# Shaping a Nanobody Interface on a Microvirga DUF6894 Protein

An arginine stood out on one helix of the target, a positive charge set between a glutamate and an aspartate. The target was a DUF6894 domain-containing protein from Microvirga, and the site ran from this largely acidic helix to neighboring strands and a loop.

Target sequence: MPRFYLDLFLGSQSNLDEEGHEIGSLRAVEIEALRTAGELARDRLFTMREANAEDIRVEVKDEHRRPILTVTISIRVDRSGQRS

Starting nanobody sequence: AVQLQASGGGFVQPGGSLRLSCAASGFNNFILYMGWFRQAPGKEREFVSAIRPSSGDTYYADSVKGRFTISRDNSKNTVYLQMNSLRAEDTATYYCAARSAYSIVRSPYGGYNYWGQGTQVTVSS

This is the structural model for those sequences.
Amino acid sequence: MPRFYLDLFLGSQSNLDEEGHEIGSLRAVEIEALRTAGELARDRLFTMREANAEDIRVEVKDEHRRPILTVTISIRVDRSGQRS
Amino acid sequence: AVQLQASGGGFVQPGGSLRLSCAASGFNNFILYMGWFRQAPGKEREFVSAIRPSSGDTYYADSVKGRFTISRDNSKNTVYLQMNSLRAEDTATYYCAARSAYSIVRSPYGGYNYWGQGTQVTVSS
């Protein structure tokens, strides 16, 4: 089974995946990267009311540590009527 | 690295109460759940309870629902398990665990990556 590496980024914080994950296909790892990014984003939504949205990134590398795809989630709150 | 220290186990009579504590060091924003598991001699380790620190959402095994309460002290990165109405069947080693964003398990009941040493809970037969 192919091995992939998922590096995680929350703004300036990072966690580099040293062990990797056995995932059956490129499509499957894309789904897992999306789900991982979503989990991080869900946590961000509970805590982001006091801070600017920071990008959440999941960078997938193949078994040779070559980057093959990146999932980015950006959250923006545009407030209307702030001058009233 | 995340390190977990469980405490608060002991000997108690049926119907009694205990409060377990799990102190976490090295906690970071890539840890999504903290929880409790237990293992009796000769049995598989089983899920007891978990909390998602960001939301405060809590989860319980059916066998403990209504008797156990998980809670969190945000200021100390500590999770508590209040165990009431204890029964002989609750006798086990209780383990604190944490789940990171790397877990591909999408259920609060599994995929825990970090484990503390156990604390013994014994309910008199």

Every structure and every verdict on binding here came from computation, and none from experiment. Residues were numbered sequentially along each chain, without an antibody numbering scheme.

In the starting model, the nanobody's CDR1 loop lay between the target's strands and helix, CDR2 faced the helix around target Arg42, and CDR3 reached from target Asp17 to Glu32. Each step tested a mutation against the reference, the best design up to that point, and only a mutation that ranked better was carried forward.

## Contacts along the helix

Step 1 introduced L32H in CDR1, where the leucine had rested against target Glu39. Predicted affinity was essentially unchanged, and the leucine stayed. The histidine formed a hydrogen bond to Glu39, and binder Arg106 gained a salt bridge to the same residue. However, binder Tyr102 lost its hydrogen bonds to the backbone of target Leu6 and Asn15, so gains and losses may have canceled.

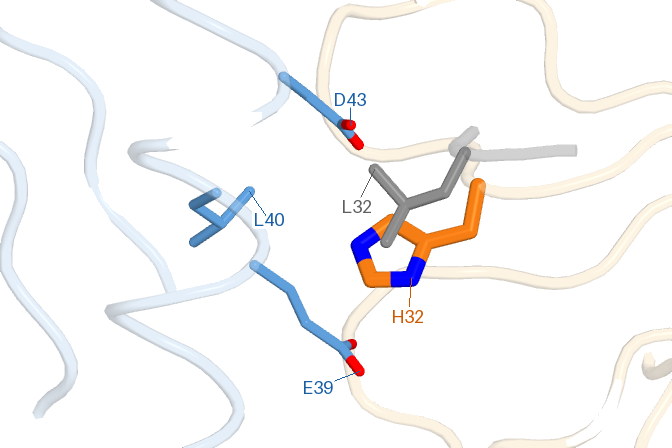
The L32H mutation, with the old side chain in gray, the new one in orange, and target Glu39, Leu40 and Asp43 in blue. Here and below, any dashes link polar atoms that lie close in one sampled model; the discussion ignores those that don't recur across predictions.

In step 2, I104L altered a CDR3 isoleucine that lay against target Glu32. The variant ranked level with the reference and was set aside. Leucine touched target His21 and Ile23 as well as Glu32, while binder Asn29 lost its hydrogen bond to target Gln13. The broader packing apparently brought no net benefit in this setting.

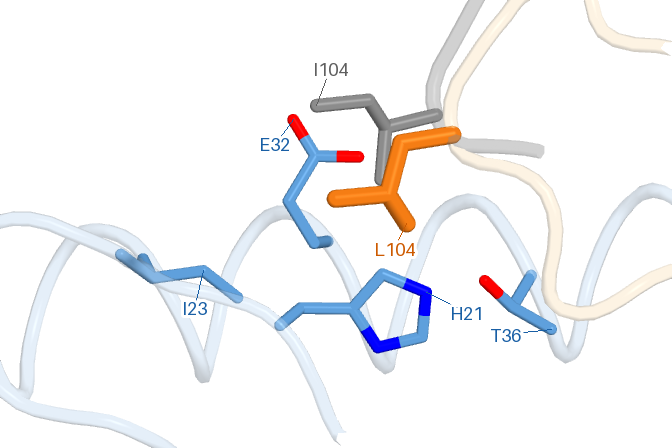
The I104L mutation beside target His21, Ile23, Glu32 and Thr36.

Step 3, D57G, removed a CDR2 aspartate that formed a salt bridge with target Arg42. The prediction hardly moved, and the aspartate was retained. Glycine made no lasting contact with the target. The ion pair was probably worth little, as is common where water competes for the charges.

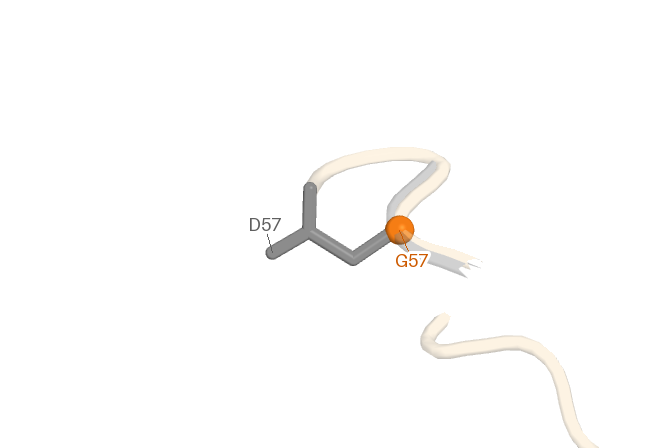
The D57G mutation, with the old binder superimposed on the new pose.

## CDR3 at the strands and loop

Step 4 made Y102R. The tyrosine had lain among target Leu6, Leu8, Asn15, Asp17 and His21, hydrogen bonding to the Asn15 side chain and to the backbone of Leu6, Asn15 and Asp17. The mutation was predicted to stabilize the complex and entered the reference. Arginine preserved the hydrogen bonds to Leu6 and Asn15, packed against Asp17 and His21, and added a salt bridge with Asp17. A flexible hydrogen bond donor plausibly suited this polar patch better than a bulky phenol ring did.

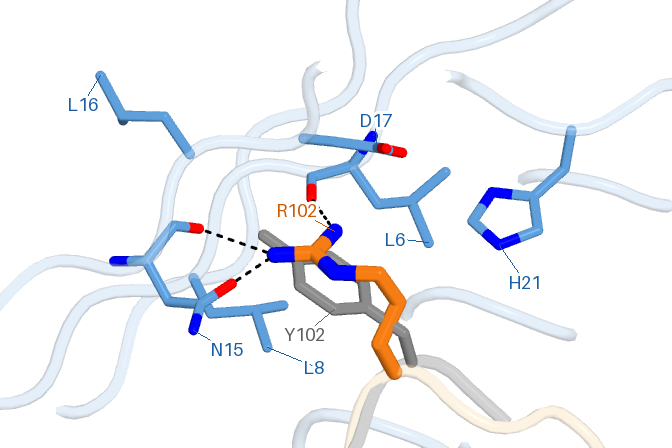
The Y102R mutation among target Leu6, Leu8, Asn15, Asp17 and His21.

Step 5, I104V, shortened the binder side chain resting on target Glu32. No change in affinity was predicted, so isoleucine remained. Valine still reached Glu32 and also touched target His21, which suggested that the position tolerated different aliphatic shapes.

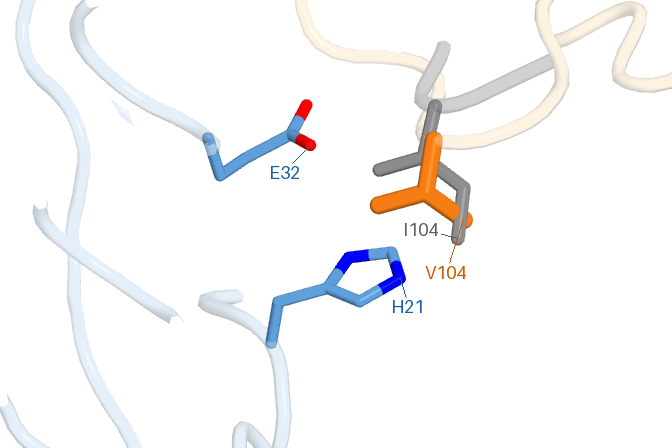
The I104V mutation with target His21 and Glu32.

## The CDR2 edge near target Phe46

In step 6, S55R replaced a small serine that sat against target Phe46. This variant came out behind in the prediction and was dropped. The arginine maintained the Phe46 contact but brought its charge close to target Arg42. Binder Arg52 also lost its packing against Arg42 and its hydrogen bond to the backbone of target Glu39. Both crowding and repulsion may have contributed.

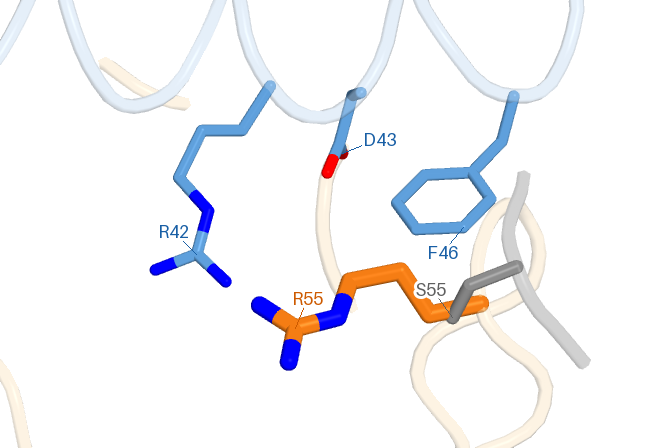
The S55R mutation near target Arg42, Asp43 and Phe46.

Step 7 applied S54A to the adjacent serine, which both touched and hydrogen bonded to target Asp43. Predicted affinity increased, and the reference became S54A/Y102R. Alanine stayed against Asp43 without the hydrogen bond, and binder Arg52 now packed against that aspartate too. A hydroxyl must shed water to bond at an interface, and this one may not have repaid the cost.

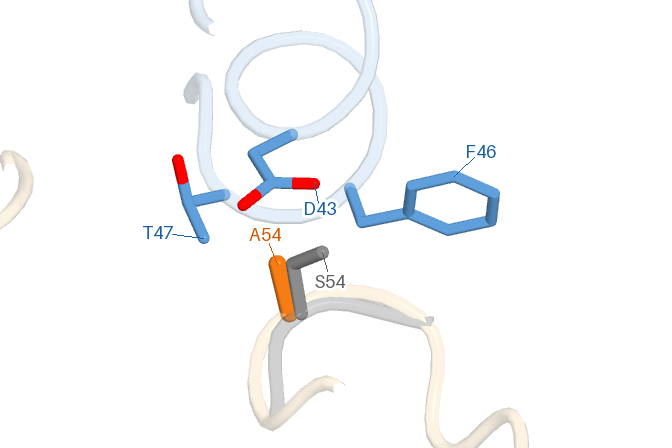
The S54A mutation beside target Asp43, Phe46 and Thr47.

Step 8, S55N, put a neutral amide in place of the serine touching target Phe46. It was expected to reduce affinity and was not kept. Asparagine still met Phe46, but binder Arg52 lost its packing against target Asp43. Since charged and neutral replacements had both disturbed Arg52, added size seemed the likelier common cause.

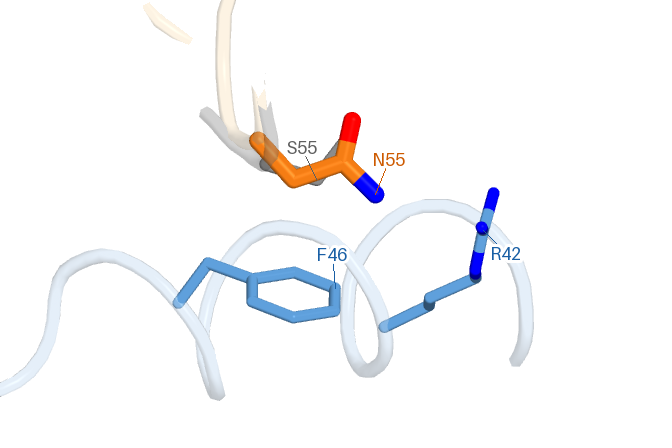
The S55N mutation with target Arg42 and Phe46.

## Polar patches on the loop and helix

Step 9 tested R102F. The arginine had paired with target Asp17 and hydrogen bonded to Asn15 and the Leu6 backbone. The variant ranked worse, leaving the reference intact. Phenylalanine lay against target Leu8, Asn15, Leu16 and Asp17, and its backbone bonded to target His21. The ring could not replace the lost polar side chain interactions, and packing apparently did not compensate.

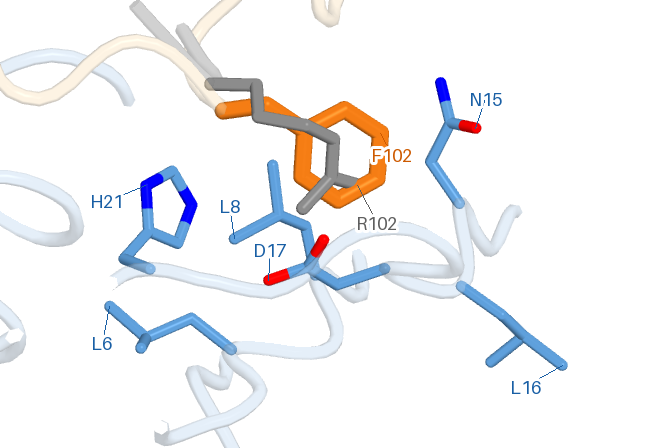
The R102F mutation among target Leu8, Asn15, Leu16, Asp17 and His21.

In step 10, R52E reversed a charge in CDR2. The arginine had formed salt bridges with target Glu39 and Asp43, bonded to the Glu39 backbone, and lain against target Arg42 despite their like charges. The mutation was predicted to destabilize the complex severely and was rejected. The nanobody could no longer be placed reliably on the target, so new contacts could not be assigned. Repulsion from the acidic residues probably outweighed any attraction to Arg42.

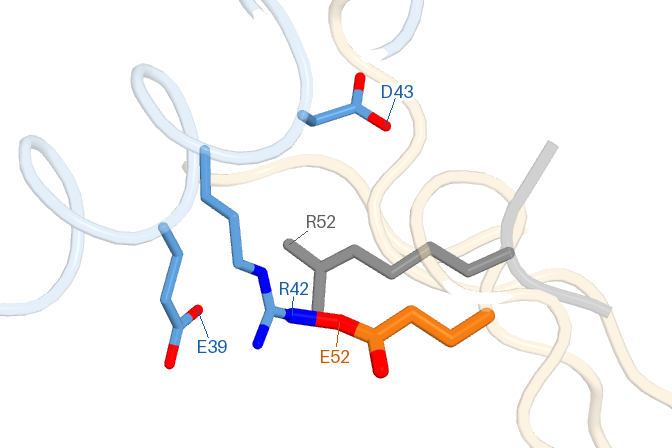
The R52E mutation with target Glu39, Arg42 and Asp43.

Step 11, S55G, stripped away the side chain next to target Phe46. The prediction was about even, and serine stayed. Glycine only grazed target Arg42 and Phe46, while binder Ala54 picked up contacts with both and binder Arg99 paired with target Glu39. Binder Arg102, meanwhile, lost its bonds to the target backbone. The result fitted the idea that position 55 mainly needed to be small.

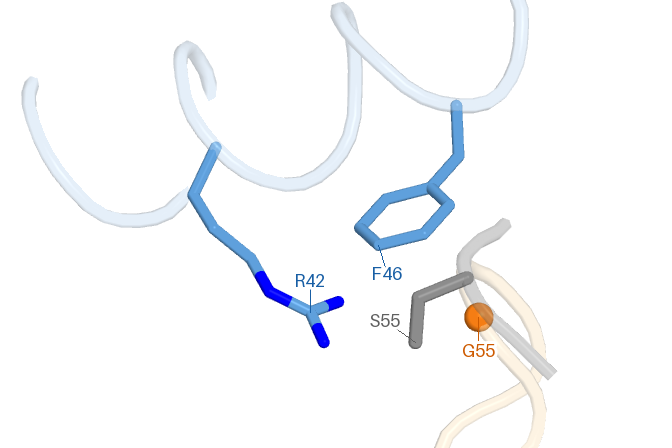
The S55G mutation near target Arg42 and Phe46.

Step 12 made R52W, exchanging the arginine that bridged target Glu39 and Asp43 for a large aromatic residue. Predicted affinity decreased, and arginine was retained. Tryptophan covered target Arg42, Asp43 and Phe46 and hydrogen bonded to Asp43, while binder Arg99 and Arg106 formed salt bridges with Glu39. The order of arginine, then tryptophan, then glutamate suggested that positive charge mattered at this exact spot.

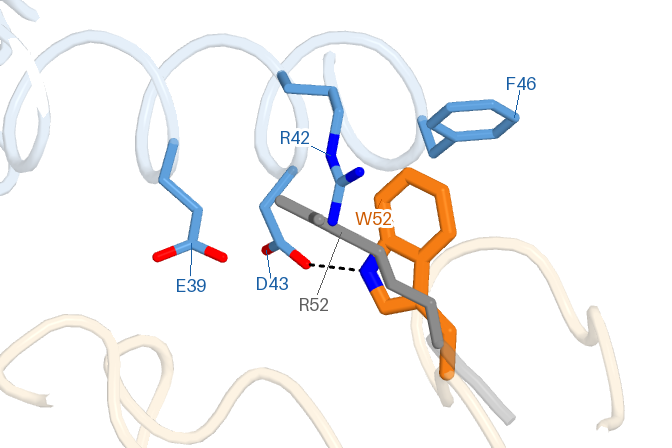
The R52W mutation against target Glu39, Arg42, Asp43 and Phe46.

In step 13, R102H replaced the arginine that engaged target Leu6, Asn15 and Asp17. The variant came out ahead in the prediction, making the reference S54A/Y102H relative to the start. Histidine hydrogen bonded to the side chain and backbone of Asn15 and packed against target Leu8, Asn15 and Asp17. Its own backbone bonded to target His21, which binder Ile104 now touched as well. The salt bridge with Asp17 was therefore dispensable in the model. The compact imidazole seemed to combine the packing of a ring with hydrogen bonding like that of arginine.

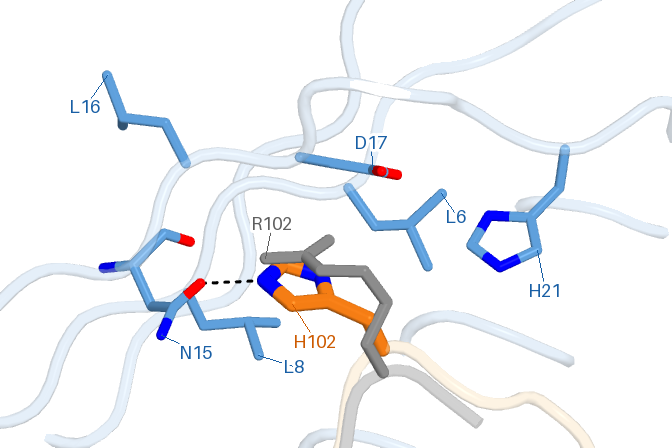
The R102H mutation among target Leu6, Leu8, Asn15, Asp17 and His21.

## Packing between the strands and helix

Step 14 introduced F30N in CDR1. The phenylalanine had nestled against target Leu8, Phe9, Leu10, Gln13, Ser14 and Asn15. The variant ranked far worse and was discarded. Modeling yielded no dependable bound arrangement. A small polar amide presumably could not cover the leucine-rich strand surface that the ring had buried.

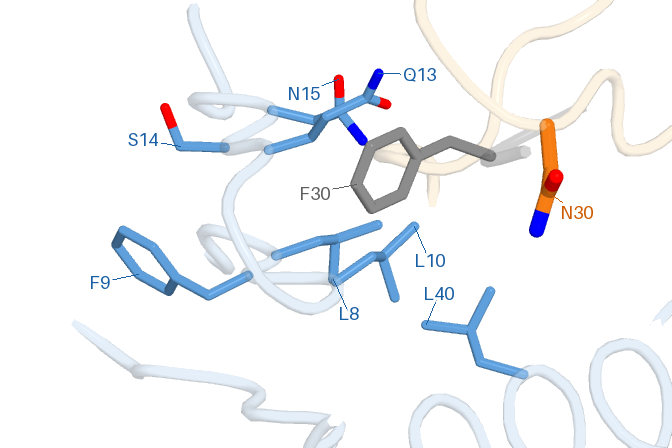
The F30N mutation with target Leu8, Phe9, Leu10, Gln13, Ser14, Asn15 and Leu40.

Step 15 repeated I104L, now in a reference whose isoleucine touched only target His21. The mutation was expected to enhance affinity, and the reference became S54A/Y102H/I104L. Leucine spanned target His21 and Glu32, and binder Asn29 regained its hydrogen bond to target Gln13. The same mutation had been neutral in step 2. The intervening change at nearby binder position 102 may have seated CDR3 differently, giving leucine a gap to fill.

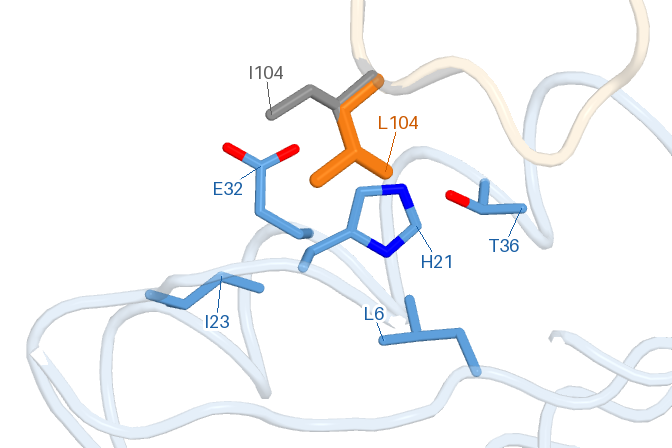
The I104L mutation near target Leu6, His21, Ile23, Glu32 and Thr36.

In step 16, H102Y put the starting tyrosine in place of the histidine that bonded to target Asn15 and touched Leu8 and Asp17. Predicted affinity decreased sharply, so histidine stayed. Tyrosine lay against target Leu8, Asp17 and His21 and preserved the backbone bond to His21, but it lost all contact with Asn15. The larger ring probably could not adopt the same hydrogen bonding geometry in this setting.

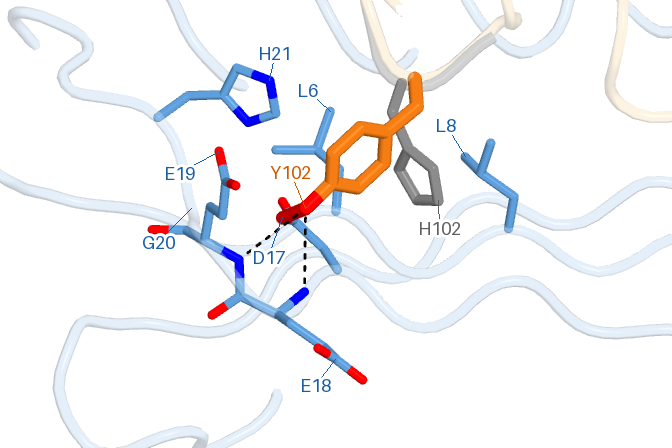
The H102Y mutation beside target Leu6, Leu8, Asp17 and His21.

## In and around the CDR2 and CDR3 contacts

Step 17, R99A, truncated a CDR3 arginine that had no persistent contact with the target in the reference. The variant ranked better, and the mutation was carried forward. Alanine made no steady contact either. Elsewhere, binder Phe30 reached target Leu40 and binder Leu104 reached target Leu6, while binder Arg106 lost a bond to the backbone of target Glu32 and approached the like charge of target Arg35. An indirect effect on loop shape was possible, but these mixed changes did not clearly explain the result.

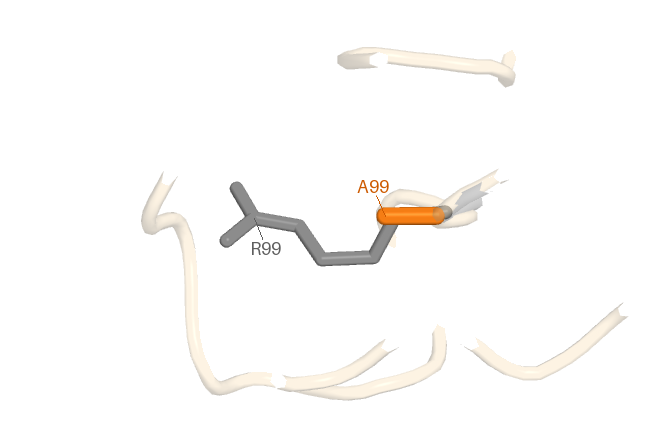
The R99A mutation in the nanobody's CDR3.

Step 18 made A54F, enlarging the residue that rested on target Asp43. The variant was on a par with the reference in the prediction, and alanine remained. Phenylalanine touched Asp43 and extended to target Thr47. The position apparently had room for bulk but gained little from it.

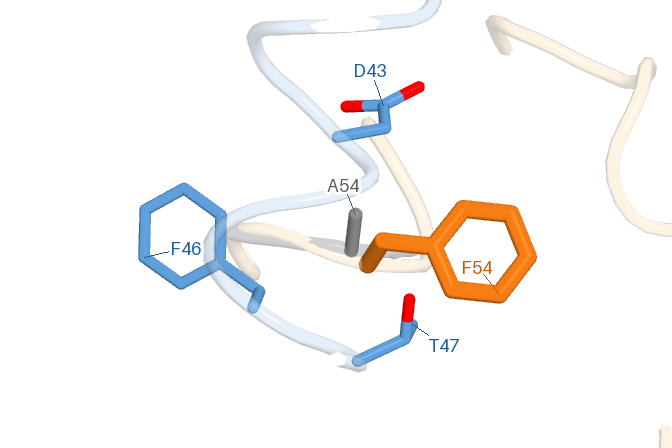
The A54F mutation with target Asp43, Phe46 and Thr47.

Step 19 tested H102Y with binder Ala99 in place. Here the histidine had packed against target Leu8, Asn15, Leu16 and Asp17 and hydrogen bonded to Asn15. The mutation was predicted to destabilize the complex and was not adopted. Tyrosine held only its packing against Asn15 and the backbone bond to target His21. As in step 16, the missing hydrogen bonds to Asn15 were a likely cause.

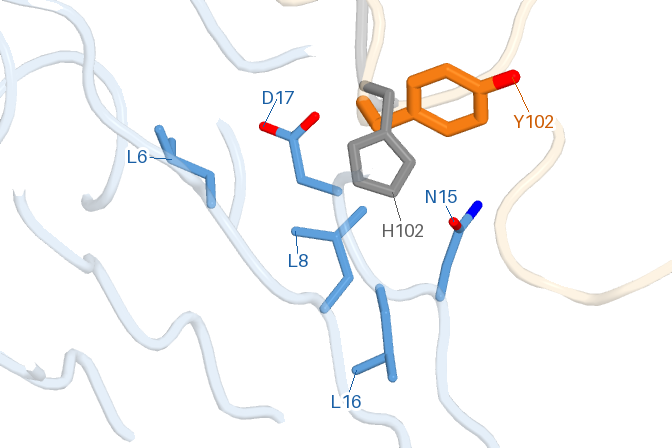
The H102Y mutation among target Leu6, Leu8, Asn15, Leu16 and Asp17.

## The whole interface

The best design of the series was S54A/R99A/Y102H/I104L. It ranked far better than the starting nanobody, and its interface was predicted with confidence.

Final nanobody sequence: AVQLQASGGGFVQPGGSLRLSCAASGFNNFILYMGWFRQAPGKEREFVSAIRPASGDTYYADSVKGRFTISRDNSKNTVYLQMNSLRAEDTATYYCAAASAHSLVRSPYGGYNYWGQGTQVTVSS

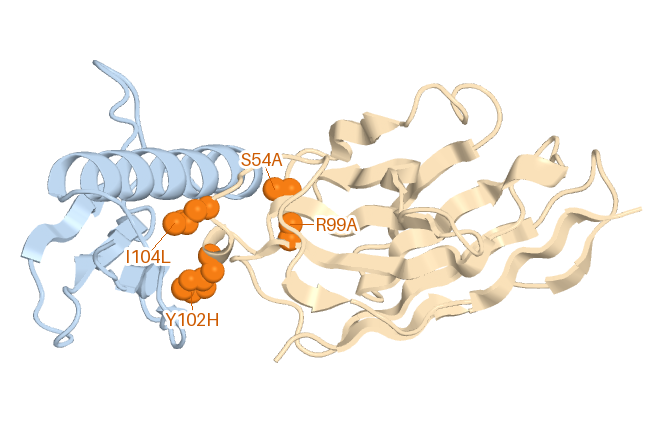
The final complex, with the target in pale blue, the binder in pale orange, and the side chains that differ from the start as orange spheres.

The predictions favored a binder anchored at positions 30, 52 and 102. Position 30 called for a hydrophobic ring, with phenylalanine covering the strands around target Leu8 and Leu10. Position 52 called for an arginine bridging target Glu39 and Asp43, even with target Arg42 alongside. At position 102, histidine did best, packing near target Leu8 while hydrogen bonding to target Asn15, and arginine came next.

Around these anchors, the predictions favored a nonpolar residue at binder position 54, serine or glycine at 55, alanine over arginine at 99, and leucine at 104 once Ala54 and His102 were present. They disfavored a small polar residue at 30, loss or reversal of the charge at 52, larger side chains at 55, and phenylalanine or tyrosine at 102. Individual polar contacts were an uneven guide: the salt bridge from binder Asp57 and the hydrogen bond from binder Ser54 could each be removed with no loss of predicted affinity.